Fitting an antibody to a charged helical surface

A surface that mixes charged and greasy side chains poses a chemical problem: a binder has to cover the nonpolar patches while replacing the water it strips from the charges. The site here, on 2'-deoxynucleoside 5'-phosphate N-hydrolase 1, is such a surface, built mostly from helices and loops.

Target sequence: MNIYFCGSIRGGRQDVNIYQRIVKKLQQYGTVLTEHVSSGSLSEKGEDAALDGDKAIHDRDVEWLMMADVIVAEVTQPSLGVGYELGRAVALNKRVFCLFRPSSGKVLSAMIRGASTNSLFQVRDYTEDEVESILEKYFNTIGKN

Starting antibody Fv: VH: QVQLQESGPGLVKPSETLSLTCTVSGFSISDYRWHWVRQAPGKGLEWLGVIGAKGKTIYNTPFTSRLTISVDTSKNQFSLKLSSVTAADTAVYYCARQLSAFLDHWGQGTLVTVSS VL: EIVLTQSPDFQSVTPKEKVTITCRASQSVLLSLHWYQQKPDQSPKLLIKHAYQLASGIPSRFSGSGSGTDFTLTINSLEAEDAATYYCQQGYSKRLTFGQGTKLEIK

All structures and binding effects below were computed rather than measured, and may be mistaken. Numbering runs sequentially along each chain. Antibody residues are labelled VH or VL, and unlabelled residues belong to the target. Each variant was built on the current lead, initially the starting design, which had no reliably modelled position on the target.

The variant with VH R33N and VH L99F seemed, in prediction, to bind more strongly than the start. VH Asn33, in CDR-H1, hydrogen-bonded to the target's Asp52, while VH Phe99, in CDR-H3, lay against Asp59 and Glu63. An amide is a natural partner for a carboxylate, and a ring offers a broad packing face, but their contributions could not be separated. Both substitutions were carried forward.

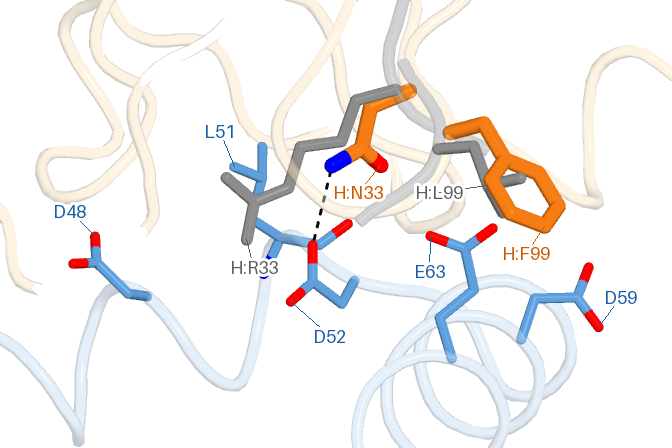
VH R33N and L99F near target Asp52, Asp59 and Glu63, with old side chains gray, new ones orange and target residues blue. Dashes in these pictures mark polar contacts in a single prediction; the text goes by what most predictions agree on, which may be fewer bonds.

With VL L30F, the antibody was expected to bind much as before. In CDR-L1, the leucine had grazed Thr31 and Val32, whereas the phenylalanine rested on Val37. Next door, VL Leu31 lost its contact with Met67, so gain and loss may have cancelled. The lead was unchanged.

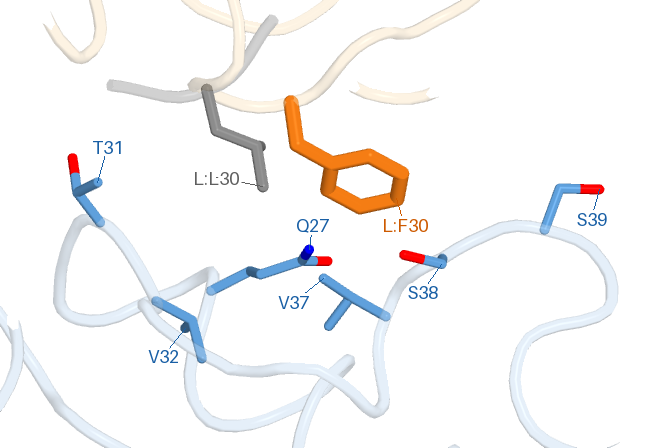
VL L30F near target Thr31, Val32 and Val37.

Introducing VH G52Y, VH K54R and VL K94V gave far looser predicted binding, and the set was dropped. In the lead, VH Gly52 sat close to Leu51, VH Lys54 touched Ala50, and VL Lys94 lay across Asp48 and Leu51 while forming a salt bridge with Asp52. The variant could not be placed reliably. Crowding by the tyrosine and removal of the salt bridge were both plausible causes.

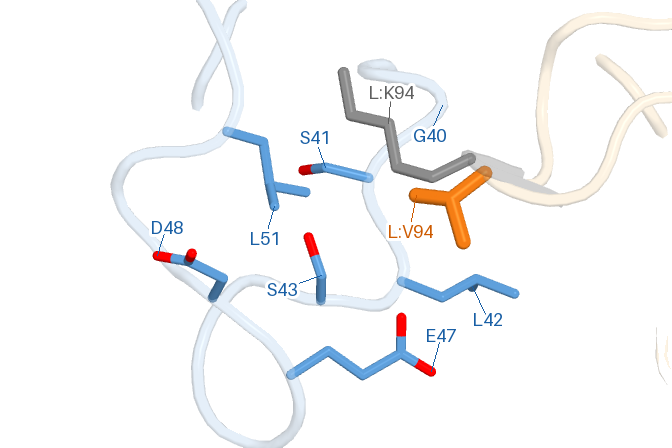
VL K94V near target Glu47, Asp48 and Leu51.

The VH Y32F variant's affinity was estimated to be close to that of the current lead. This CDR-H1 tyrosine had leaned on Lys55 and hydrogen-bonded to Asp59. Phenylalanine kept only the packing, and VL Leu31 slipped off Met67. The hydroxyl apparently added little, perhaps because water could serve Asp59 equally well. Tyrosine stayed.

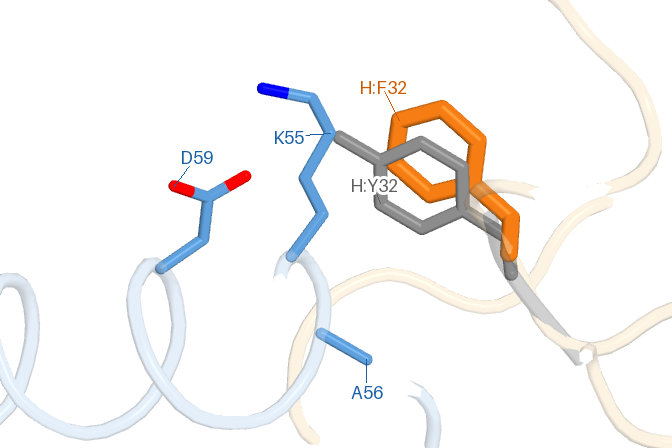
VH Y32F beside target Lys55, Ala56 and Asp59.

The modelled complex bearing VH D31Q, Y32V and G52S was far looser than the lead's. VH Asp31 and VH Tyr32 had both pressed against Lys55, and VH Gly52 had skimmed Leu51, but the variant had no dependable pose to compare. Losing the ring, losing an acid near the target's lysine, or adding a side chain in place of glycine could each have hurt. None was kept.

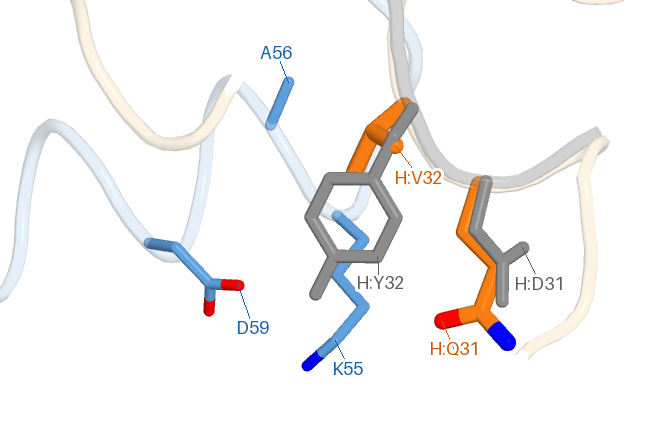
VH D31Q and Y32V beside target Lys55, Ala56 and Asp59.

Checked computationally, VH Y32K with VL L31S looked like a large downgrade and was set aside. It removed the tyrosine that met Lys55 and Asp59, along with the leucine that covered Thr31 and Met67. No trustworthy arrangement emerged, so repulsion between the new lysine and Lys55 was only a possibility, as was a penalty for lost packing.

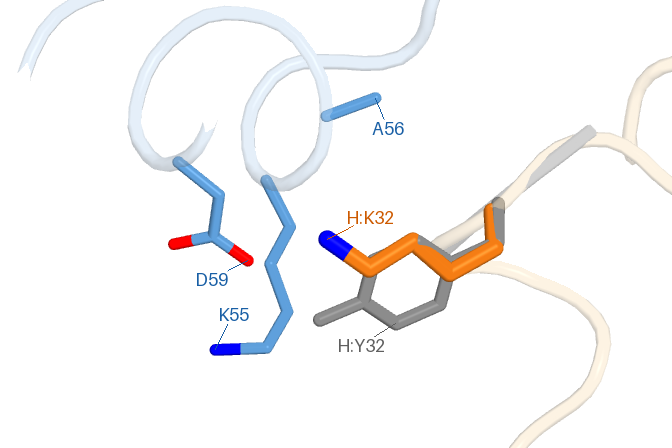
VH Y32K, laid onto the earlier design's pose, near target Lys55 and Asp59.

The VL S32F variant appeared to bind far more strongly in the predictions. The CDR-L1 serine had made no lasting contact, whereas phenylalanine reached Trp64, probably burying part of that large nonpolar ring. The wider interface shifted too: VH Ile58 met Leu51, VL Leu30 met Glu35 and VL His50 met Glu63, while VH Phe99 left Glu63 and VL Leu31 left Met67. This became the current lead.

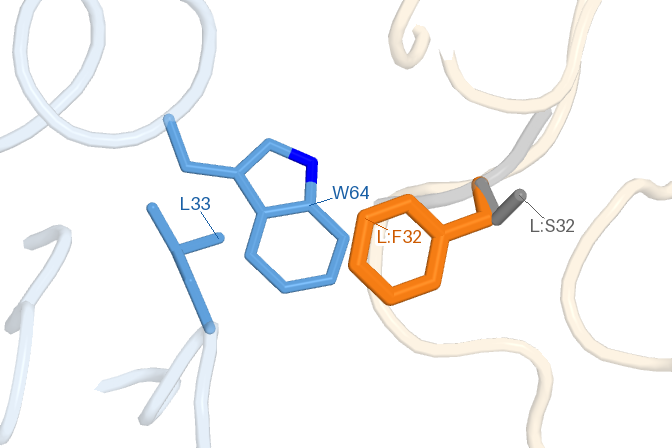
VL S32F beside target Leu33 and Trp64.

With VH F102Y, the antibody was predicted to bind more avidly. The CDR-H3 phenylalanine had only brushed Glu63, but tyrosine packed against it and added a hydrogen bond. Giving that carboxylate a donor apparently outweighed the packing lost between VH Val50 and Leu51 and between VL Lys94 and Asp48. The substitution was retained.

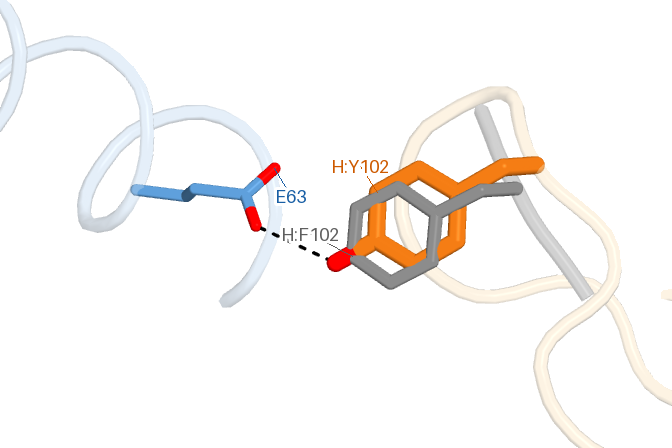
VH F102Y beside target Glu63.

Adding VH Q98L, VH A101T and VL Q53I produced tighter computed binding, and all three joined the lead. Neither residue at VH position 98 engaged the target steadily, and VH Thr101 gained just a glancing contact with Trp64. In CDR-L2, VL Ile53 sat on Met67 as the glutamine had. Isoleucine may suit a greasy methionine better, but the contacts did not clearly explain the gain.

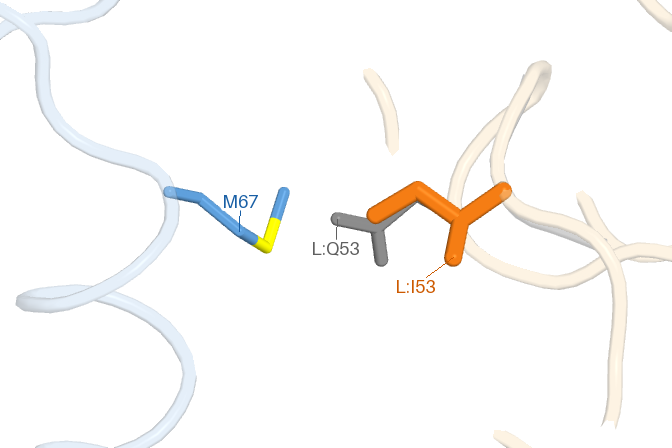
VL Q53I beside target Met67.

Affinity with VH V50K, VH F99K and VL L30S was estimated to be lower than the current lead's. Packing faded at each position: on Leu51, on Asp59, and on Thr31 and Glu35, respectively. VL Lys94 also lost Leu51 and its salt bridge to Asp52, although it escaped the like charge of Arg60. New hydrogen bonds from VH Ser100 and VL His50 to Trp64 apparently could not compensate, and the variant was discarded.

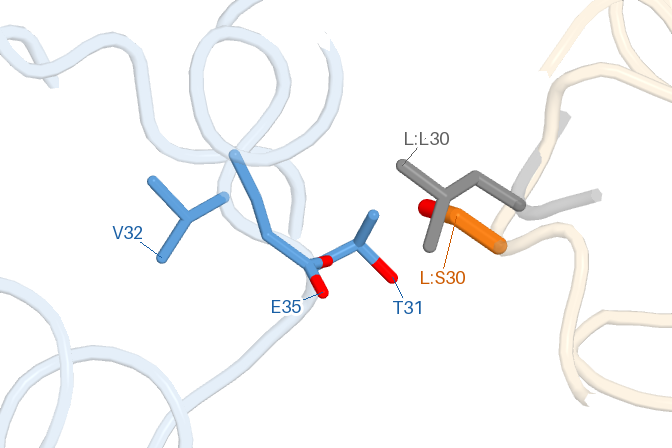
VL L30S near target Thr31, Val32 and Glu35.

The complex bearing VL F32M was predicted to be about as tight as the lead's. Methionine covered Trp64 as phenylalanine had, and VL His50 gained a hydrogen bond to the same tryptophan. This suggested that nonpolar bulk mattered more here than an aromatic ring. The lead kept phenylalanine.

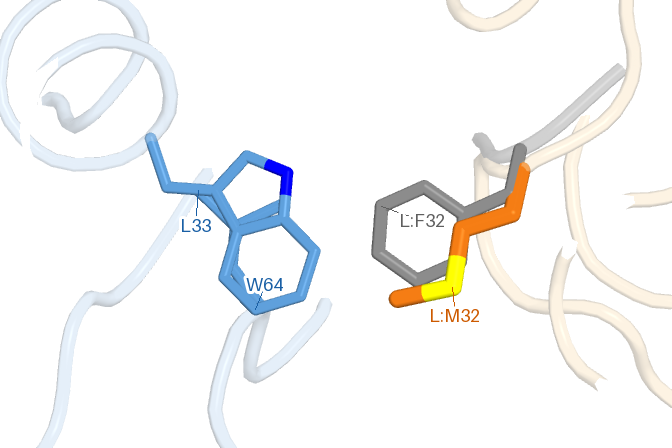
VL F32M beside target Leu33 and Trp64.

In silico, the combination of VH F99T, VL L30I and VL F32E looked like a downgrade. VH Thr99 no longer reached Asp59, which also lost its hydrogen bond from VH Tyr32. VL Ile30 kept Thr31 but traded Glu35 for Leu33, while VL Tyr92 settled against Glu35. VL Glu32 still packed against Trp64 and hydrogen-bonded to it, though partly burying a charge may have been costly. No single cause could be isolated, and the lead stood.

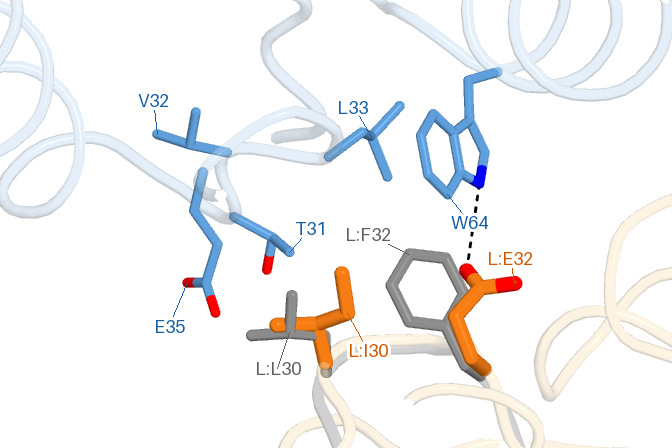
VL L30I and F32E near target Thr31, Leu33, Glu35 and Trp64.

As modelled, the VH Y102K variant seemed to bind less strongly than the current lead. Lysine formed a salt bridge with Glu63 in place of tyrosine's hydrogen bond and packing, and VH Ser100 gained a hydrogen bond to Trp64. Pairing charges means shedding water and restraining a flexible chain, which may explain why a rigid ring with a hydroxyl did better. Tyrosine remained.

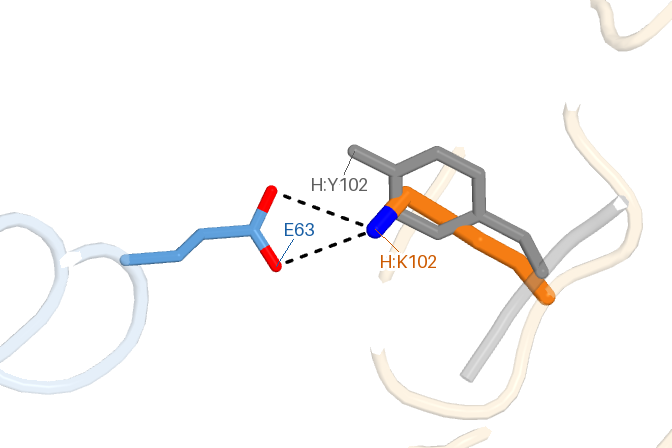
VH Y102K beside target Glu63.

With VH K54W, VL L31Y and VL F32W, the antibody was expected to bind far less avidly. VH Lys54 had hovered along the stretch from Ala49 to Gly53, where tryptophan now lay on Gly53 and hydrogen-bonded to the Asp52 backbone. VL Tyr31 exchanged faint contacts with Asn2, Leu33 and Met67 for packing on Thr31, and VL Trp32 stayed on Trp64. However, VL Leu30 lost Thr31 and VL Tyr92 lost its hydrogen bond to Glu35. The larger rings may have displaced their neighbours, and they were not adopted.

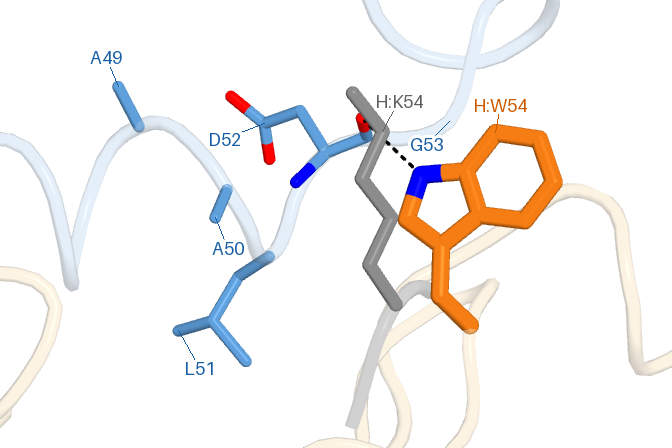
VH K54W along target Ala49 to Gly53.

Introducing VH I58F left predicted binding steady. The CDR-H2 isoleucine had lightly touched Glu47 and Leu51, and phenylalanine made fuller contact with Leu51. Other antibody residues already covered that leucine, so there was perhaps little left to gain. Isoleucine was kept.

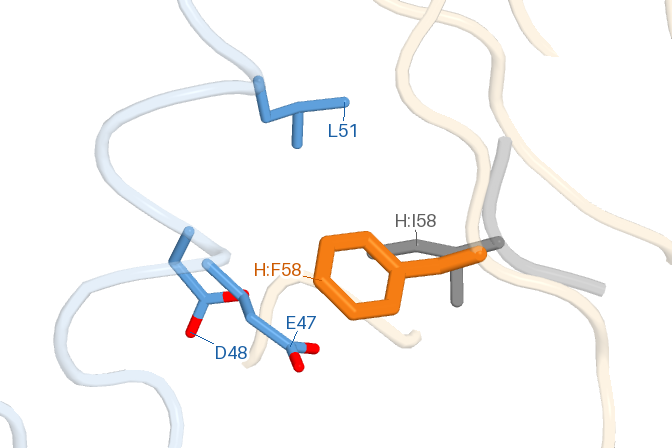
VH I58F near target Glu47, Asp48 and Leu51.

The affinity of VL F32W alone was estimated to be near that of the current lead, which stayed in place. Tryptophan preserved the Trp64 contact and extended to Leu33, while VH Ser100 gained a hydrogen bond to Trp64. Since this substitution was tolerated, the earlier large loss probably arose from VH K54W, VL L31Y or the combination.

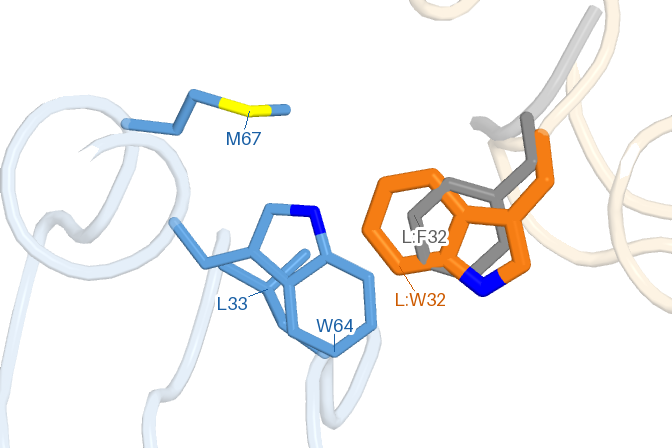
VL F32W near target Leu33, Trp64 and Met67.

The complex bearing VH N33V and G52R was computed to be looser than the lead's. Valine gave up the asparagine's hydrogen bond to Asp52. Arginine, where glycine had scarcely reached Leu51, packed against it and formed a salt bridge with Asp52, but VH Lys56 lost Ala50 and VL Lys94 lost Leu51. Either the missing hydrogen bond or local crowding could have been responsible. Neither substitution was kept.

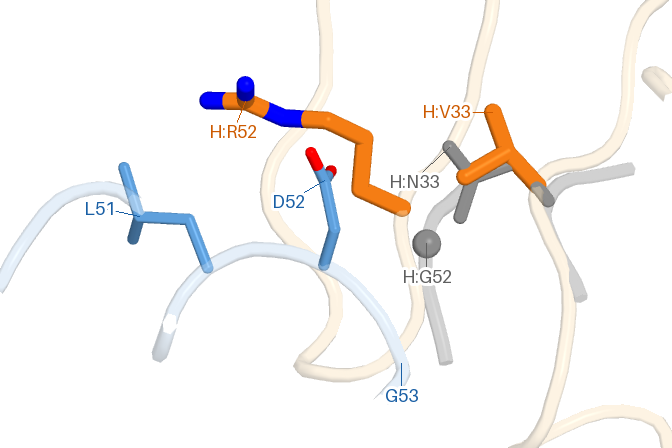
VH G52R and N33V near target Leu51, Asp52 and Gly53.

The best design overall therefore carried VH R33N, Q98L, L99F, A101T and F102Y with VL S32F and Q53I. It had a confidently modelled interface and was predicted to bind far better than the start.

Final sequence: VH: QVQLQESGPGLVKPSETLSLTCTVSGFSISDYNWHWVRQAPGKGLEWLGVIGAKGKTIYNTPFTSRLTISVDTSKNQFSLKLSSVTAADTAVYYCARLFSTYLDHWGQGTLVTVSS VL: EIVLTQSPDFQSVTPKEKVTITCRASQSVLLFLHWYQQKPDQSPKLLIKHAYILASGIPSRFSGSGSGTDFTLTINSLEAEDAATYYCQQGYSKRLTFGQGTKLEIK

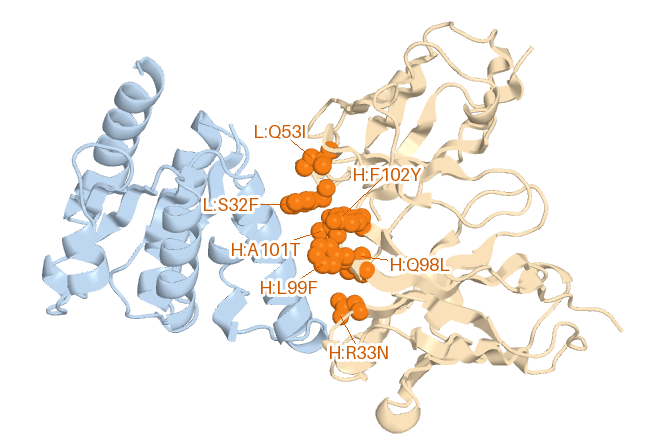
The final complex, with the target pale blue, the antibody pale orange and side chains that differ from the start as orange spheres.

For this target, the predictions most clearly favored a sizeable nonpolar side chain at VL 32 against Trp64, whether phenylalanine, methionine or tryptophan, and tyrosine at VH 102 to both pack against and hydrogen-bond to Glu63. VH Ser100, VL Lys49 and VL His50 gave that glutamate further partners. Grouped substitutions lent less direct support to rings at VH 32 and VH 99 along Lys55 and Asp59, VH Asn33 and VL Lys94 at Asp52, and nonpolar cover from VH Val50 on Leu51 and VL Ile53 on Met67.

The predictions disfavored combinations that replaced VH Gly52, installed several larger rings at once, or exchanged packing residues for charged or small polar ones. Even on this acid-rich surface, they preferred a ring with a neutral hydrogen-bond donor at VH 102 to a lysine offering a salt bridge.